The target is a DUF218 domain-containing protein from Bacteroidota.

Target sequence: MNKLLIICAASNTSDGELSHIALDRLLTALQFLKNNPSFNILCTGGFGEAFNTSDYAHAQLMQNFLLEHGIAHESFVEFVLGENLLEDIQLTRRVLSRYSPEAVVVITSDYQMERVRLSFELYCSYPNMIFIEAKSSIFEDELERLKRQESQGVNRLRMMLRASQ

Starting minibinder sequence: MSYEEEIRELLEEAGIPEPKRELILAAFAQVPEGDPPRRYRVADVILALARRFRRASPEQQRDVLRKFTKHFRSEGIDVDLES

All structures and binding outcomes here are computed predictions, and none has been measured.

Is a binder with phenylalanine in place of Asp44 stronger or weaker than the starting design?

Result: Much weaker, as predicted. Asp44, in the binder's third helix, hydrogen-bonds to the backbone of the target's Phe79 and rests against its Phe79 and Leu81. Phenylalanine cannot make that bond and meets only the target's Glu78, so the site probably needs something smaller and polar. The starting design remains the best design so far.

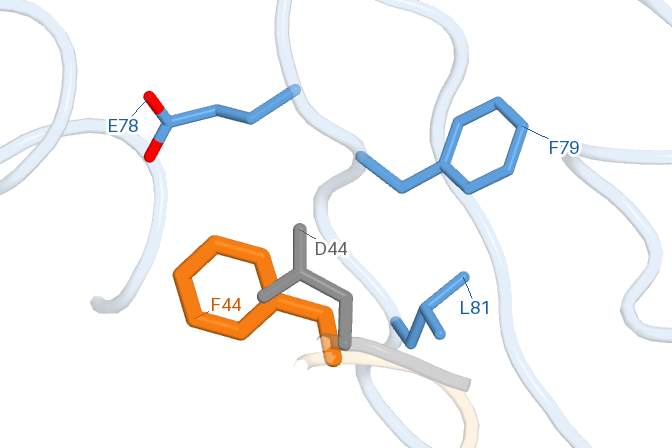
Phenylalanine in place of Asp44 near the target's Glu78, Phe79 and Leu81, with the old side chain gray, the new one orange and target residues blue. Here and below, any dashes link polar atoms that lie close in one sampled model; the description keeps to bonds found in a majority of the models.

Would you expect tryptophan in place of Arg41, with asparagine in place of Lys67, to destabilise the complex?

Result: Yes, severe destabilisation is predicted. Arg41, in helix 3, hydrogen-bonds to the target's His73 and the backbone of its Phe76 and Val77, while lying along Val77, Glu78 and Phe79. Lys67, in helix 4, bonds to the target's Ser54 backbone. The variant has no reliable modelled placement, and either edit could be responsible. Both are dropped.

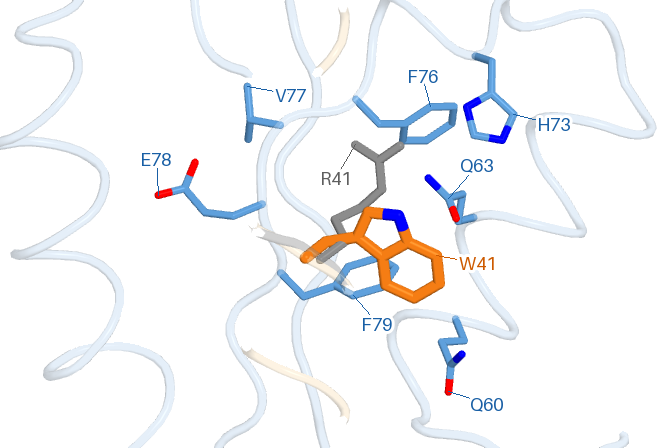
Tryptophan in place of Arg41 near the target's His73 and Phe76 to Phe79, overlaid on the earlier pose.

Gain, loss or no change from glutamate in place of Val45?

Result: A large predicted loss. Val45, in helix 3, nestles against the target's Gln60, Phe79 and Leu81. Glutamate keeps only Leu81, and the binder shifts, losing Arg41's bond to the target's Phe76 backbone. A charge probably suits this largely nonpolar patch poorly, and valine stays.

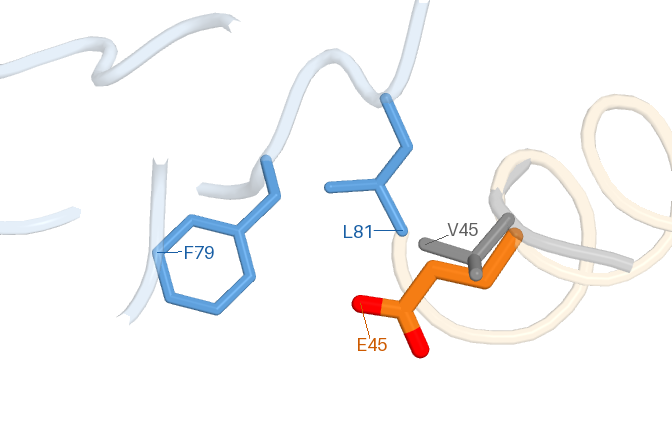
Glutamate in place of Val45 by the target's Phe79 and Leu81, with the old binder overlaid on the new pose.

Does asparagine in place of Asp44 hurt binding?

Result: No, it is predicted to help. Asparagine keeps the backbone hydrogen bond and the contacts with the target's Phe79 and Leu81. Elsewhere, the binder's Tyr3, Glu6 and Lys67 gain polar links to the target's Glu78, Arg94 and Asp55 respectively, while its Arg51 loses a salt bridge. Keeping aspartate's shape without its charge may suit a site near the acidic Glu78. This becomes the best design so far.

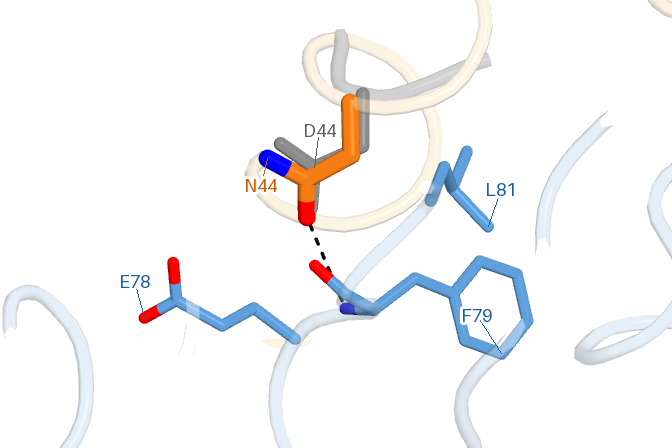
Asparagine in place of Asp44 beside the target's Glu78, Phe79 and Leu81.

With isoleucine in place of Arg41 and serine in place of Lys70, is the binder stronger or weaker than the best design so far?

Result: Much weaker in the prediction. Isoleucine touches the target's Glu78 and Phe79 but makes none of arginine's hydrogen bonds. In helix 4, serine gives up Lys70's salt bridge to the target's Asp55. Either loss could matter, and neither edit is kept.

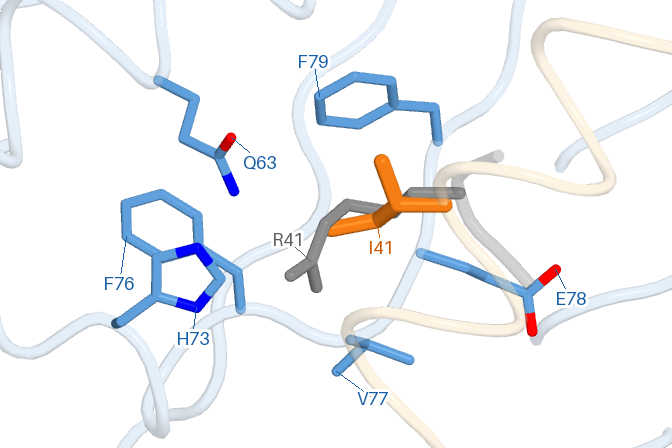
Isoleucine in place of Arg41 near the target's His73 and Phe76 to Phe79.

Would you expect tryptophan in place of Pro37, with threonine in place of Arg41, to destabilise the complex?

Result: Yes, it is likely to be greatly destabilised. Pro37, in helix 3, sits against the target's Val77, and threonine is probably too short to reproduce Arg41's bonds. The variant cannot be placed with confidence, leaving each edit's role unclear. Both are discarded.

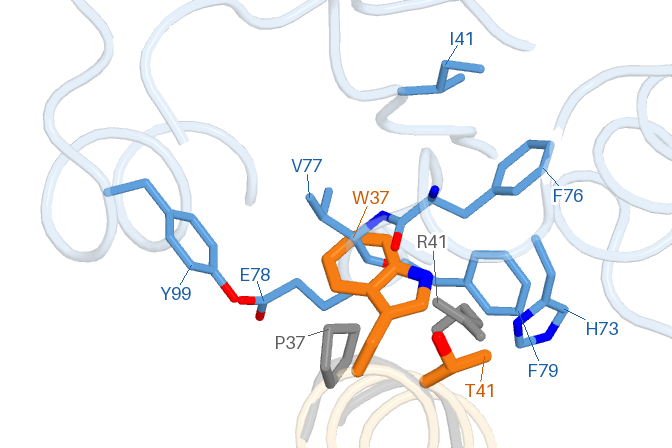
Tryptophan in place of Pro37 and threonine in place of Arg41 near the target's His73, Val77 and Phe79, overlaid on the earlier pose.

Gain, loss or no change from isoleucine in place of Val45 and glutamine in place of Glu75?

Result: No appreciable change is predicted. Isoleucine, also branched and nonpolar, covers the target's Phe79 and Leu81 as valine does. Glu75, in helix 4, only grazes the target's Gln60, and glutamine makes no lasting contact. The pair is not carried forward.

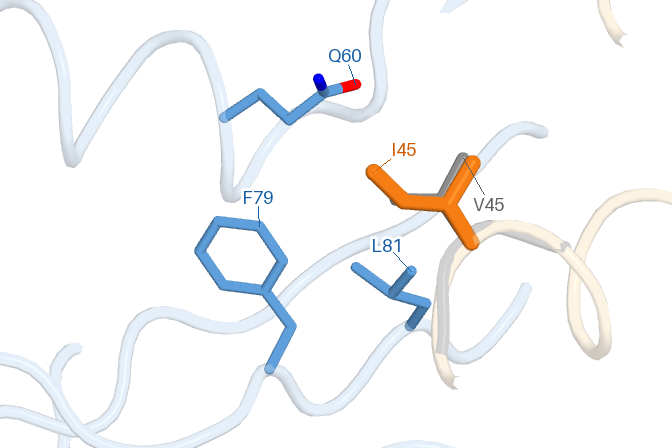
Isoleucine in place of Val45 near the target's Gln60, Phe79 and Leu81.

Does asparagine in place of Arg51 hurt binding?

Result: No, predicted binding is essentially unchanged. In this design Arg51, in helix 3, merely brushes the target's Leu81, Glu87 and Leu91, so little seems lost when asparagine falls out of contact. Arginine is retained.

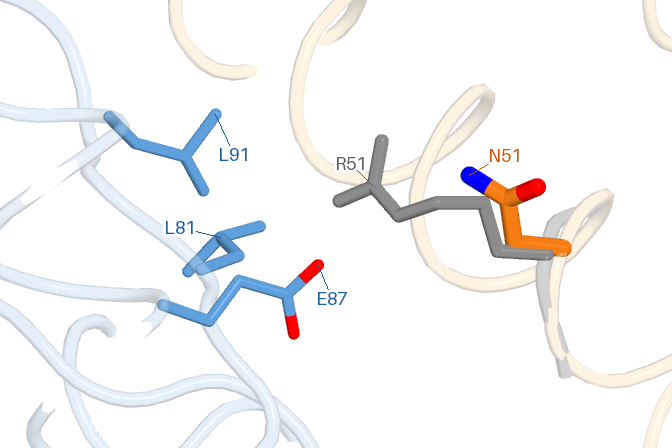
Asparagine in place of Arg51 near the target's Leu81, Glu87 and Leu91.

Do asparagine in place of Tyr40 and arginine in place of Val45 make a stronger or weaker binder?

Result: A far weaker one is predicted. Tyr40, in helix 3, leans on the target's Glu78, and Val45 on its Phe79 and Leu81. No dependable pose emerges for the variant. A long, charged residue at 45 may fit badly, but the edits are not separated, and both are dropped.

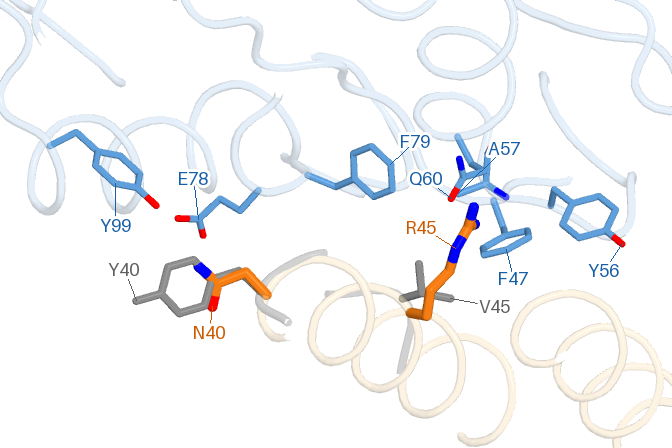
Asparagine in place of Tyr40 and arginine in place of Val45 near the target's Phe47, Gln60, Glu78 and Phe79, overlaid on the earlier pose.

Would you expect asparagine in place of Arg41 to destabilise the complex?

Result: Yes, the predicted destabilisation is large. Asparagine finds the target's Phe79 backbone but loses the bonds to its His73, Phe76 and Val77. The binder's Asn44 and Val45 also stop packing against that phenylalanine. This lone edit suggests that polarity cannot make up for lost reach, and Arg41 stays.

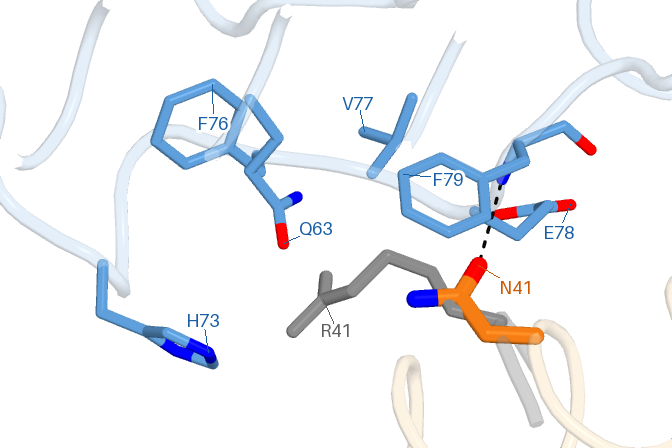
Asparagine in place of Arg41 near the target's His73 and Phe76 to Phe79.

Gain, loss or no change from phenylalanine in place of Leu49?

Result: A large loss in predicted binding. Both side chains pack from helix 3 against the target's Phe47. The binder's Tyr3 and Glu6 lose their polar links, while its Arg51 regains a salt bridge to the target's Glu83. The bigger ring may disturb the fit, though these contacts do not explain so large a drop. Leucine stays.

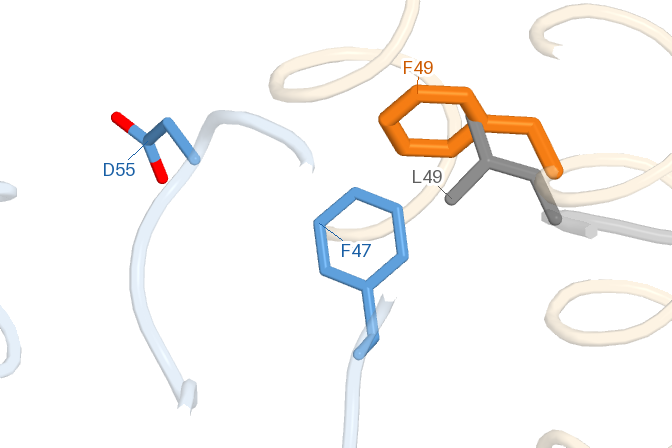
Phenylalanine in place of Leu49 near the target's Phe47 and Asp55.

Does proline in place of Arg39, with serine in place of Asn44, hurt binding?

Result: Yes, it is predicted to hurt badly. Neither residue at 39 steadily contacts the target, and serine keeps asparagine's contacts, although the binder's Ala48 leaves the target's Phe47. Proline may distort helix 3, but serine cannot be cleared of blame. Neither is kept.

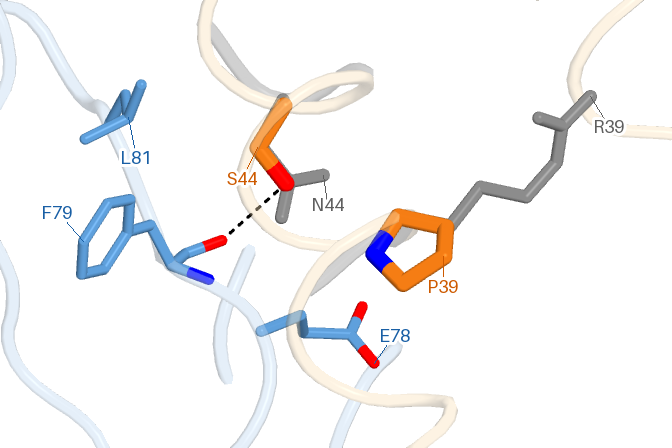
Proline in place of Arg39 and serine in place of Asn44, with the target's Glu78, Phe79 and Leu81.

Is the variant with leucine in place of Tyr3 and methionine in place of Arg41 stronger or weaker than the best design so far?

Result: Neither, it is predicted to be about on par. Leucine, in helix 1, loses Tyr3's hydrogen bond to the target's Glu78. Methionine loses arginine's hydrogen bonds but lies along the target's Phe76, Glu78 and Phe79, and the binder's Tyr40 gains a bond to the target's Arg98. Length and flexibility at 41 may therefore count for more than charge. The edits are not adopted.

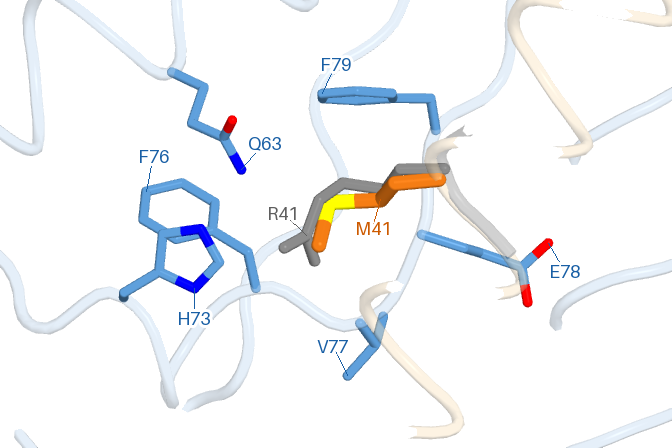
Methionine in place of Arg41 near the target's His73 and Phe76 to Phe79.

Would you expect serine in place of Arg41 to destabilise the complex?

Result: Yes, the complex is likely destabilised. Like asparagine here, serine bonds to the target's Phe79 backbone but falls short of its His73 and Phe76. The binder's Asn44 also loses its packing. Reach again seems important, though the contacts leave unexplained why serine costs less than asparagine. Arginine remains.

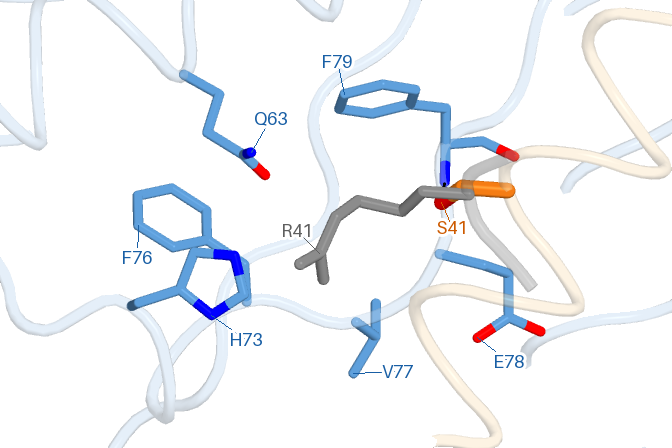
Serine in place of Arg41 near the target's His73 and Phe76 to Phe79.

Gain, loss or no change from alanine in place of Val45 and arginine in place of the binder's Gln60?

Result: A large loss is predicted. Alanine leaves the target's Phe79 and scarcely reaches its Leu81, and the binder's Arg41 loses part of its hold. Position 60, in helix 4, goes from skimming the target's Glu49 to no stable contact. An underfilled site at 45 is a plausible cause, though not isolated. Both edits are dropped.

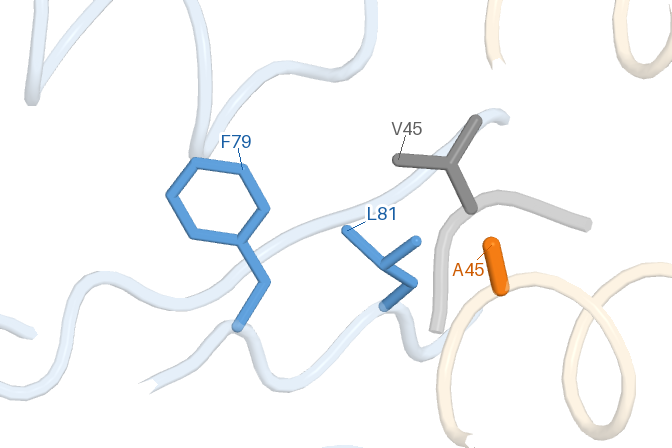
Alanine in place of Val45 by the target's Phe79 and Leu81.

Does tryptophan in place of Glu6 hurt binding?

Result: No, modelled binding stays about the same. Glu6, in helix 1, forms a salt bridge with the target's Arg94, whereas tryptophan makes no consistent contact. The binder's Tyr3 also loses its hydrogen bond, so both links appear dispensable. The edit is not kept.

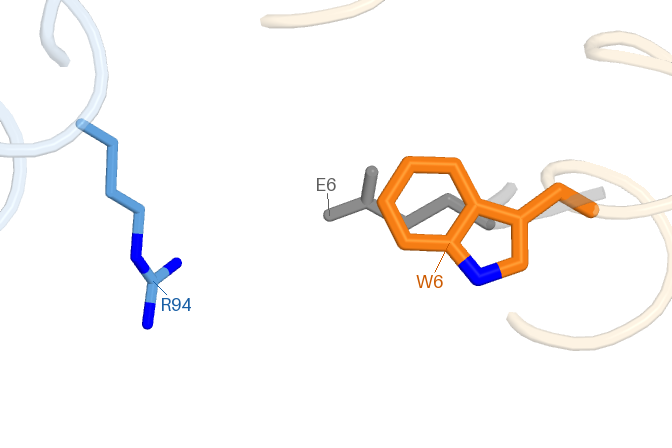
Tryptophan in place of Glu6 near the target's Arg94.

With aspartate in place of Tyr40 and glutamine in place of Glu75, is the binder stronger or weaker than the best design so far?

Result: Stronger, by prediction. Where tyrosine rests on the target's Glu78, aspartate forms a salt bridge with its Arg98, despite the like charge of Glu78 nearby. Gln75 has no steady contact, and the binder's Val45 trades the target's Phe79 for its Gln60. The new bridge is a plausible source of the gain, though neither edit is tested alone. Both are kept.

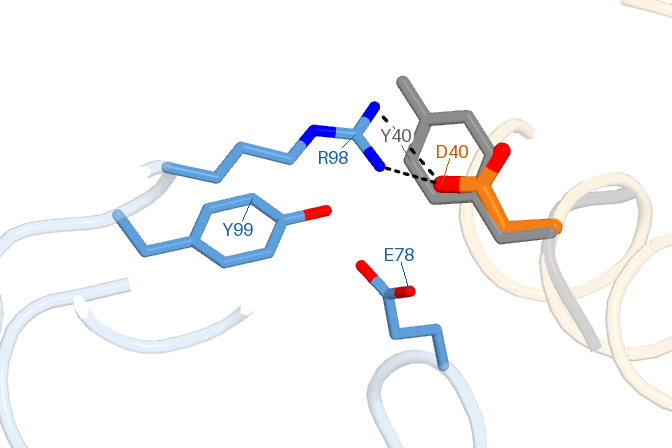
Aspartate in place of Tyr40 near the target's Glu78, Arg98 and Tyr99.

This design is the best overall. It carries Asp40, Asn44 and Gln75, and is predicted to bind better than the start, with a confidently modelled interface.

Final sequence: MSYEEEIRELLEEAGIPEPKRELILAAFAQVPEGDPPRRDRVANVILALARRFRRASPEQQRDVLRKFTKHFRSQGIDVDLES

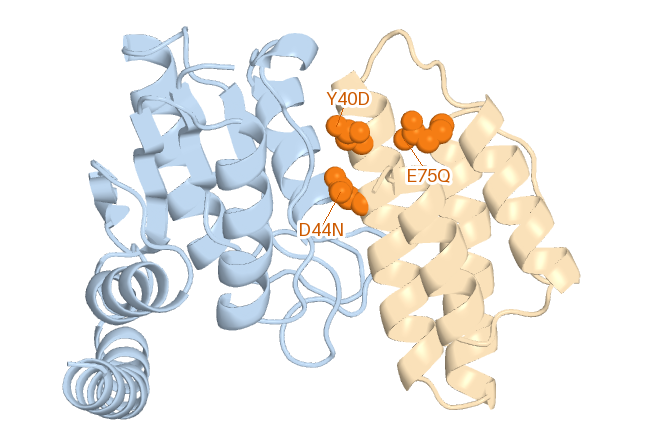
The final complex, with the target pale blue, the binder pale orange and side chains that differ from the start as orange spheres.

The predictions favor a binder whose third helix lies along the target's loop from Phe76 to Leu81. Position 41 wants a long, flexible side chain, such as arginine or apparently methionine. Position 44 does best with asparagine bonded to the target's Phe79 backbone, 45 with valine or isoleucine against its Leu81, and 49 with leucine against its Phe47. Aspartate at 40, facing the target's Arg98, appears useful. Around this core, the binder's Arg52 and Arg55 pair with the target's Glu83, and its Arg66 and Lys70 with the target's Asp55, though none is tested alone. Positions 3, 6 and 51 look tolerant.

The predictions argue against short residues at 41, phenylalanine at 44 or 49, and glutamate at 45. On the weaker evidence of paired edits, they also disfavor tryptophan at 41, alanine or arginine at 45, and proline at 39.